Designing an antibody Fv against an HTH HARE-type domain-containing protein from Phycisphaerales

Target sequence: MAKKRMMKKKTARSGKATMKSMSISDLQAELKVRQREVSKLQRRREKLYEQLAAVDSELASLGALSTSGSVLRRPKNEMNLVDSLAKMLSGKTMSVTEAAEQVQKEGYMTTASNFRTIVNQALIRETKVFKKVARGQYTAR

Starting Fv, numbered sequentially along each chain: VH: EVQLQESGPSLVKPSQTLSLTCSVTGVSVTDQLWNWIRKFPGNKFEYMGYIDVEGMTLYNPSLKSRISFTRDTSKNQFYLKLNSVTTEDTATYYCAIGLGDIWGAGTTVTVSS VL: DVVMTQSPVSLPVSLGDQASISCRSSQSLLLDYGDNWLHWFLQKPGQSPKLLIYKASERESGVPDRFSGSGSGTDFTFKISRVEAEDLGVYFCFQFYHNPVTFGGGTKLEIK

Modelled complex:
């Protein structure tokens, strides 16, 4: 936040100088208070960036950052979702809820807030890879 | 051939509950993800939410306090209830499969005194 | 909510022209390995919406090959290689990656 205050100018020449005055020293003191507040917020902001960088470093050590070292917006997976689900469901049967939870427990990373829906669509649209074995229960072919 | 048909009242008074039915032929309601979507005057679409193959629902957060979906497997129907309607709920309501693979024809609902 | 921005709002063309529509999202829609959860549908006058392209580039069954989609992450393009009269209507992008699902404002394709 840019801290810019208009300096009030005292008039030397009104026959009644009844302006509510803040002296120059009063204005300077207020500016210093606000500058300290800005500095506190800047330090807090920097600490939040340091915490974010530490989390990104942990993600990198788990293989979730790009090889360029840039801040990762999306995890990098070993295989795509369909293949991850197929591997997990080989010889097993799961509901959509179970599959979405378990594939993430087994390491599939995503930022999608609709991930459960994405898994549902994979299970019902990829009919060459998945089959329904009972109401709401799916397995790999 | 899969077909979807919305039905329900064309006029609802403010503060009442809007109830709509999506009647389905050609596929079981338990085999697909089912959506309600509405289109406001001015070509603005709003997603209302879904009910999935196992009966789990997800709603648009803006509607979560007022909305519910159910389905009836024996009738092969999918339902919308929207409580406490206002004139801002005036729209054309569509049911749709999956990612919008198939949409119904839509039903226009006016909320007015 | 993810903001979906389409341009242009209106696209006048002559029959046989190429048409190109842009869609931008305020957040990435990429799941993995080119799997973008951005979709395109058409609503013709007086008709129900019809899905054309799903996951950015996949043509829905029965959709002519003159329709195509491309892009990744936040920037997506829908193209018609040769516009036909039956293509007239309003085209919408939407994303299924984040809740709530959100839609672009539409692009009206019309004859000059």
């Amino acid at each position: 936040m840019a801290k810019k205050r208009m300096m009030k100018k005292k008039t030397a020449r009104s026959g009644k100088a009844t302006m509510k005055s803040m002296s120059i020293s009063d204005l300077q003191a207020e500016l210093k208070v606000r500058q300290r507040e800005v500095s506190k917020l800047q330090r807090r902001r920097e600490k939040l960036y340091e915490q974010l960088a530490a989390v990104d470093s942990e993600l990198a050590s788990l293989g979730a950052l790009s090889t360029s070292g840039s801040v990762l917006r999306r995890p990098k997976n070993e295989m795509n979702l369909v293949d991850s689900l197929a591997k997990m469901l080989s010889g097993k049967t799961m509901s959509v809820t179970e599959a979405a939870e378990q594939v993430q427990k087994e390491g599939y990373m995503t930022t999608a807030s609709n991930f459960r829906t994405i898994v549902n669509q994979a299970l019902i649209r990829e009919t060459k890879v998945f089959k329904k074995v009972a109401r709401g229960q799916y397995t790999a072919r | 051939e899969v077909q979807l048909q919305e039905s329900g009242p064309s006029l609802v008074k403010p503060s009442q509950t809007l109830s709509l039915t999506c009647s389905v032929t050609g596929v079981s309601v338990t085999d697909q993800l089912w959506n309600w979507i509405r289109k406001f005057p001015g070509n603005k679409f709003e997603y209302m939410g879904y009910i999935d193959v196992e009966g789990m629902t997800l709603y648009n957060p803006s509607l979560k306090s007022r909305i519910s979906f159910t389905r009836d497997t024996s009738k092969n129907q999918f339902y919308l209830k929207l409580n406490s309607v206002t004139t801002e709920d005036t729209a054309t309501y569509y049911c749709a499969i999956g990612l919008g693979d198939i949409w119904g024809a839509g039903t226009t609902v006016t909320v007015s005194s | 909510d993810v903001v979906m921005t389409q341009s242009p709002v209106s696209l006048p063309v002559s029959l046989g022209d190429q048409a190109s529509i842009s869609c931008r999202s305020s957040q990435s829609l990429l799941l993995d390995y080119g799997d973008n959860w951005l979709h395109w549908f058409l609503q013709k006058p007086g008709q129900s919406p019809k899905l054309l392209i799903y996951k950015a580039s996949e043509r829905e069954s029965g959709v002519p090959d003159r329709f195509s989609g491309s892009g990744s992450g936040t920037d997506f393009t829908f193209k018609i290689s040769r516009v036909e009269a039956e293509d007239l209507g309003v085209y919408f992008c939407f994303q299924f990656y984040h809740n709530p699902v959100t839609f672009g404002g539409g692009t009206k394709l019309e004859i000059k």

All structures and outcomes described here came from computation, and none was measured experimentally.

Trial 1. The first substitution was light F96→M, in CDR-L3. The phenylalanine packed against target T117, and its backbone hydrogen-bonded to target N114. The variant was expected to surpass the starting design in binding, and became the incumbent. M96 kept the backbone bond, but both it and heavy Y50 lost their hold on T117. A flexible side chain may have fitted more easily than a ring, though the contacts did not explain the gain.

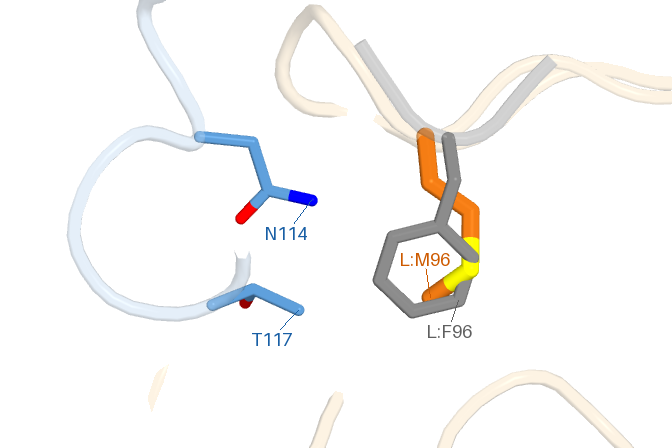
Light F96→M near target N114 and T117, with the old side chain gray, the new one orange and target residues blue. The close-ups each come from a single predicted structure, whose polar contacts are dashed; a bond that most other predictions lack is treated as absent in the text.

Trial 2. Heavy E54→Y was paired with heavy L99→Y. E54, in CDR-H2, hydrogen-bonded to target V96 and T97 and formed a salt bridge with target R116; L99, in CDR-H3, packed on target Q121 and R125. Predicted binding placed the pair far below the incumbent. Y54 lay instead against target S95, G136 and Q137, while Y99 kept the packing and added a hydrogen bond to R125. Losing the carboxylate's network was a plausible cause, but neither substitution was tested alone.

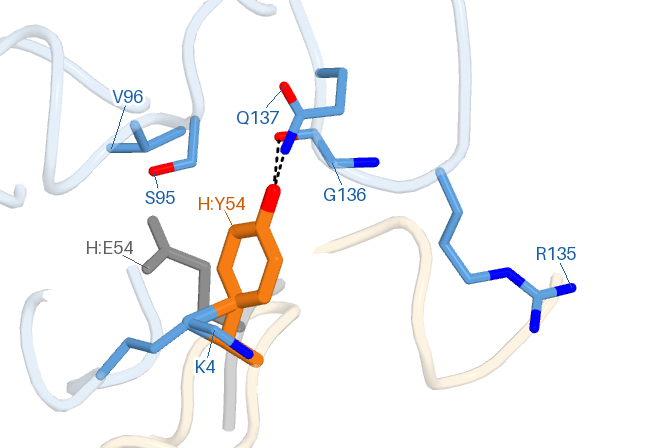
Heavy E54→Y near target S95, V96, G136 and Q137, with the old binder laid onto the new pose.

Trial 3. Light N99→S altered a CDR-L3 residue whose backbone hydrogen-bonded to target S113. Predicted affinity stayed about the same, and the incumbent was retained. Serine preserved the bond and added packing on target N114. A main-chain contact presumably depended little on which small polar side chain was present.

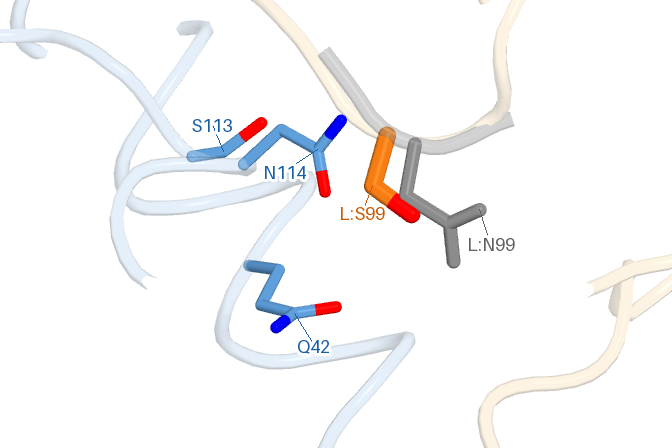
Light N99→S near target S113 and N114, with the old binder laid onto the new pose.

Trial 4. Heavy V53→T was combined with heavy E54→R. V53 only grazed target V96, N120, G136 and Y138, while E54 held target V96, T97 and R116. In the model, the binder appeared to bind far less tightly, and both changes were dropped. The pose shifted, T53 had no steady contact, and R54 merely brushed T97. A positive charge near R116 was probably unfavorable, although the threonine may have contributed.

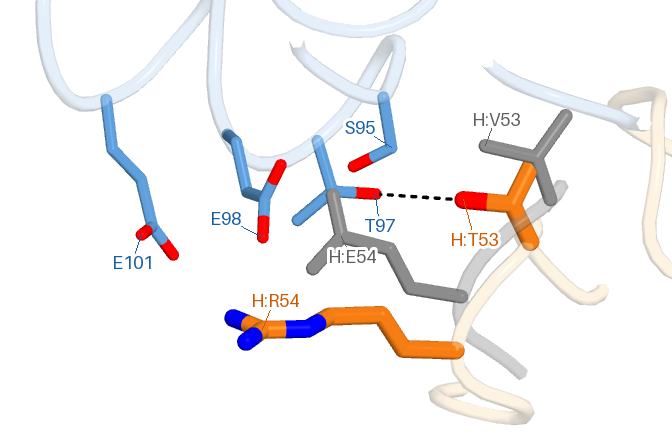
Heavy V53→T and E54→R near target S95, T97, E98 and E101, with the old binder laid onto the new pose.

Trial 5. Heavy D52→Y replaced a CDR-H2 aspartate that formed a salt bridge with target R116. By prediction, it probably impaired binding severely, so D52 stayed. The variant could not be placed reliably on the target, leaving its contacts unknown. Lost charge pairing or the bulk of the ring could have been responsible.

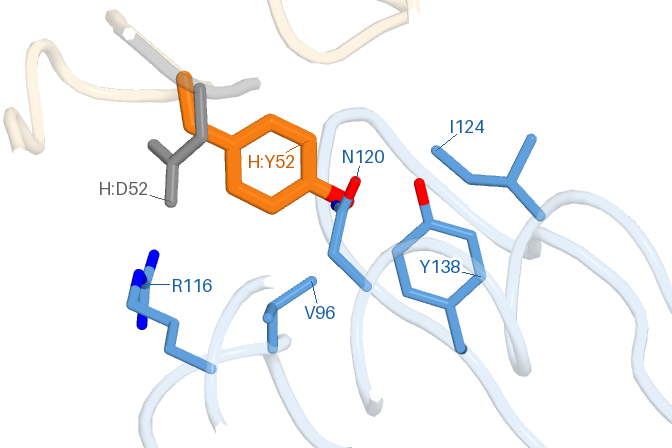
Heavy D52→Y near target R116, N120 and Y138, with the variant laid onto the earlier design's pose.

Trial 6. Heavy E54→Q came with light K55→H, in CDR-L2. E54 had its hydrogen bonds and its bridge to target R116, whereas K55 made only glancing contact with target E126. Once both were introduced, the Fv became a much weaker predicted binder, and neither was kept. Q54 retained the bonds to target V96 and T97 but not the salt bridge, and H55 made no lasting contact. This suggested that charge mattered, though either lost charge could have been the cause.

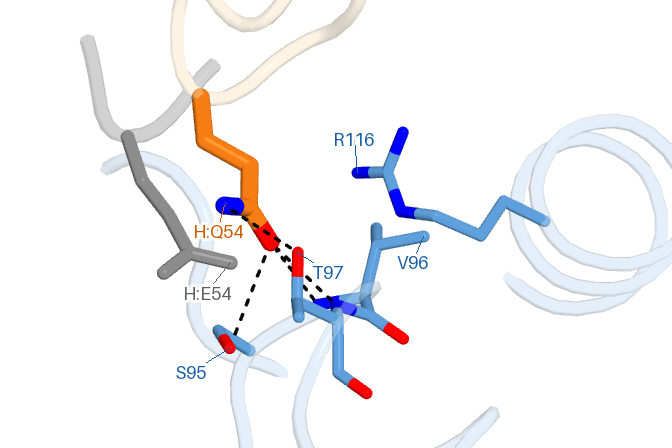
Heavy E54→Q near target S95, V96, T97 and R116.

Trial 7. Light D32→S shortened a CDR-L1 residue that hydrogen-bonded to target N77 and Y108. The variant was expected to fall far short of the incumbent and was set aside. Serine kept only the bond to Y108. The longer, branched carboxylate seemed necessary to link these two target loops.

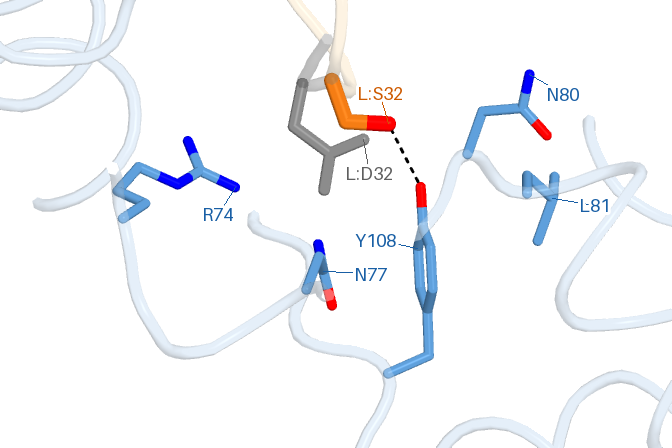
Light D32→S near target N77, N80 and Y108, with the old binder laid onto the new pose.

Trial 8. Heavy G98→E and heavy L99→W enlarged adjacent CDR-H3 residues. G98 scarcely reached target Q121, and L99 rested on target Q121 and R125. The calculation put the pair below the incumbent, which remained. E98 only skimmed the target helix, W99 had the same partners as leucine, and heavy L33 lost its packing on target N120. The added bulk apparently bought little, but the cost could not be assigned to either change.

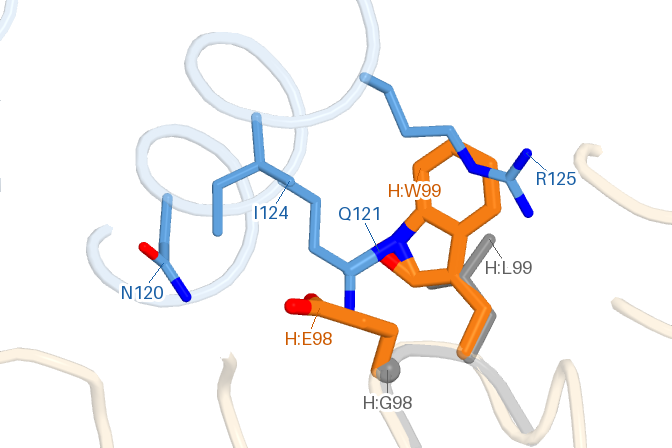
Heavy G98→E and L99→W near target N120, Q121, I124 and R125, with the old binder laid onto the new pose.

Trial 9. Heavy Y50→N replaced a CDR-H2 ring that now lay only loosely against target N114, R116 and T117. Predicted affinity went up, and the variant became the incumbent. N50 hydrogen-bonded to T117, and heavy V53 settled onto target N120 and Y138. The smaller amide may have let the loop sit better. Heavy E54 gained a bond to target S95 but lost its bridge to R116, so that bridge did not seem indispensable.

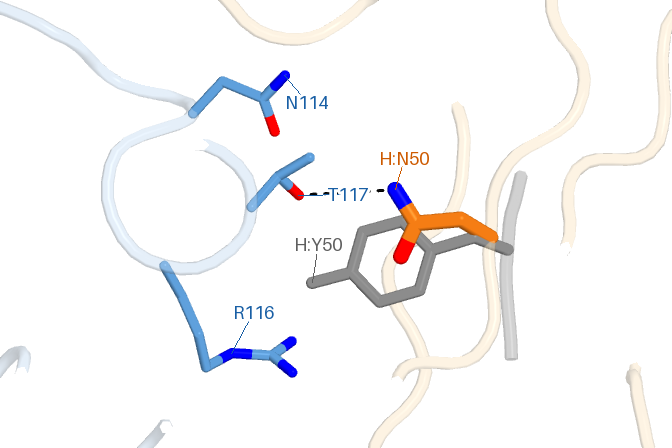
Heavy Y50→N near target N114, R116 and T117.

Trial 10. Light N99→S was tried on the new incumbent, where the N99 backbone still bonded to target S113. The modelled binder appeared to bind about as tightly, and asparagine stayed. Serine again kept the bond and packed on target N114, supporting the view that the main chain did the work.

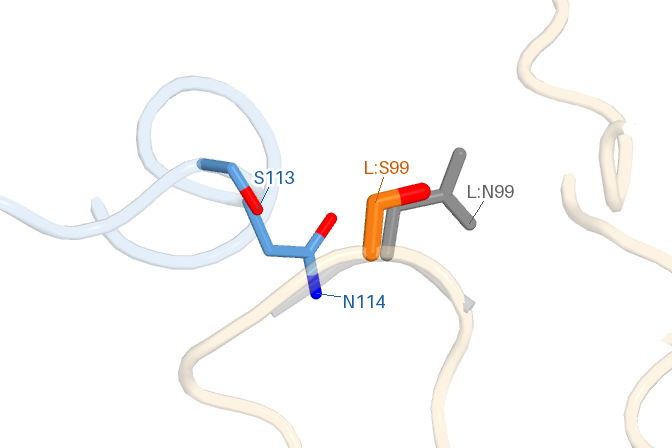
Light N99→S near target S113 and N114, with the old binder laid onto the new pose.

Trial 11. Light Y97→V changed a CDR-L3 tyrosine that hydrogen-bonded to target T111, packed on target T111 and A112, and paired backbones with target N114. It was predicted to impair binding greatly and was not kept. Valine maintained backbone pairing and A112 packing but lost T111, while neighboring light H98 lost contacts with the same loop. The long ring and its hydroxyl probably anchored this region.

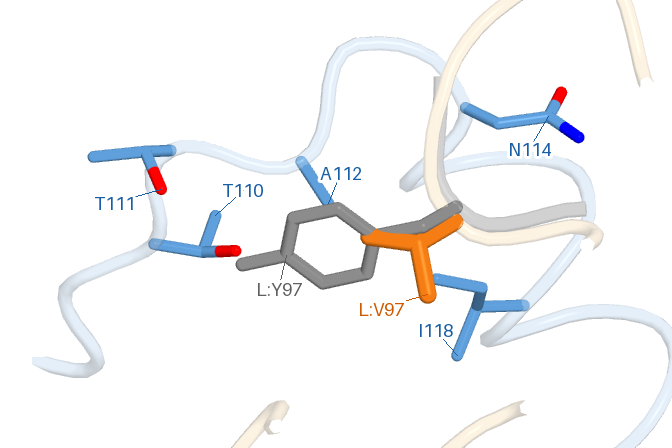
Light Y97→V near target T111, A112, N114 and I118.

Trial 12. Heavy M56→Y altered a CDR-H2 residue in marginal contact with target T97 and R116. The Fv became neither a tighter nor a weaker predicted binder, so the incumbent stood. Y56 packed on R116, as aromatic rings often do with arginine, and the heavy E54 salt bridge returned. Heavy T57 lost a backbone bond to R116, perhaps offsetting those gains.

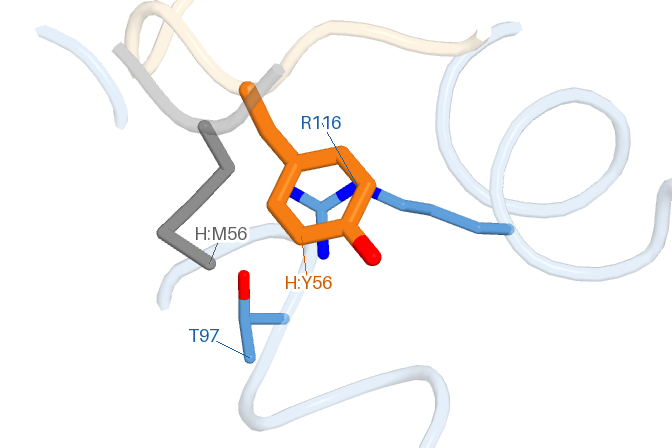
Heavy M56→Y near target T97 and R116.

Trial 13. Light L31→V trimmed a CDR-L1 leucine that packed on target L81, Y108 and F115. The variant was expected to bind far more weakly than the incumbent, and leucine was retained. Valine lost all three partners and only grazed target R74. It was probably too short to reach this hydrophobic cluster.

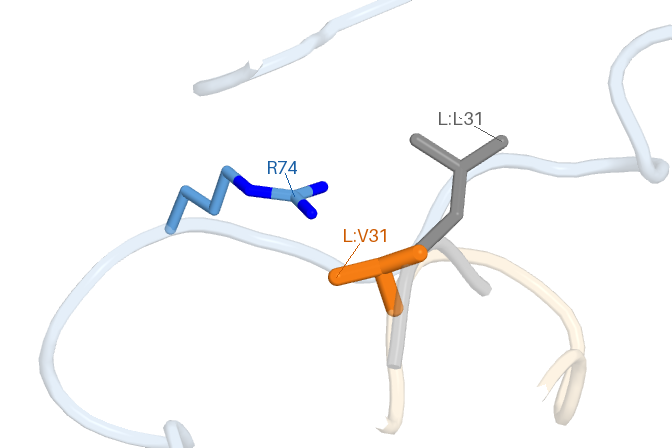
Light L31→V near target R74, with the old binder laid onto the new pose.

Trial 14. Heavy V53→Q was combined with heavy M56→Y. V53 packed on target N120, I124 and Y138, and M56 lightly touched target T97 and R116. Predicted binding placed the pair above the incumbent, and both were carried forward. Q53 hydrogen-bonded to N120 and Y138, heavy D52 gained a bond to N120, and Y56 packed on R116 as the heavy E54 bridge returned. Heavy N50 lost its bond to target T117. Since M56→Y alone had been neutral, the gain probably came from glutamine meeting these polar partners, perhaps in cooperation with Y56.

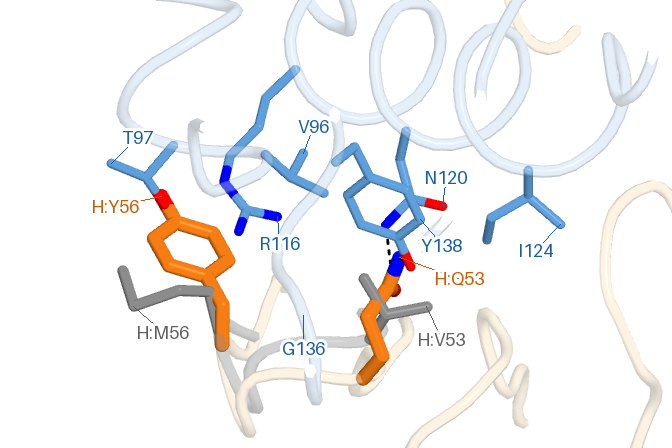
Heavy V53→Q and M56→Y near target T97, R116, N120, I124 and Y138.

The best design overall carried light F96→M and heavy Y50→N, V53→Q and M56→Y. It was predicted to bind far better than the start, with a confidently modelled interface.

Final sequences: VH: EVQLQESGPSLVKPSQTLSLTCSVTGVSVTDQLWNWIRKFPGNKFEYMGNIDQEGYTLYNPSLKSRISFTRDTSKNQFYLKLNSVTTEDTATYYCAIGLGDIWGAGTTVTVSS VL: DVVMTQSPVSLPVSLGDQASISCRSSQSLLLDYGDNWLHWFLQKPGQSPKLLIYKASERESGVPDRFSGSGSGTDFTFKISRVEAEDLGVYFCFQMYHNPVTFGGGTKLEIK

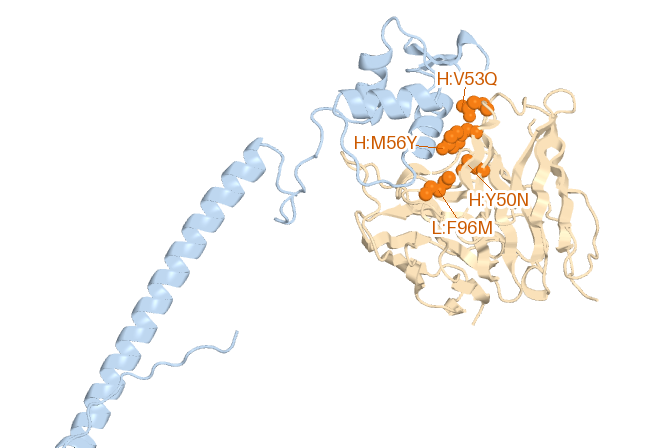
The final complex, with the target pale blue, the binder pale orange and side chains that differ from the start as orange spheres.

On the heavy chain, the predictions favored a polar, acidic CDR-H2 around target R116 and N120: aspartate at 52, glutamine at 53 alongside tyrosine at 56, glutamate at 54, and asparagine rather than tyrosine at 50. Heavy D31 and D101 formed salt bridges with target K132 and R125, but were never varied. On the light chain, they favored leucine at 31 for the hydrophobic cluster, aspartate at 32 for target N77 and Y108, methionine over phenylalanine at 96, and tyrosine at 97 for target T111. Light 99 accepted asparagine or serine.

The predictions argued against shortening light 31, 32 or 97 and against tyrosine at heavy 52. Replacing heavy E54 or putting a large ring at heavy 99 also looked unfavorable, though those changes were only tested in pairs.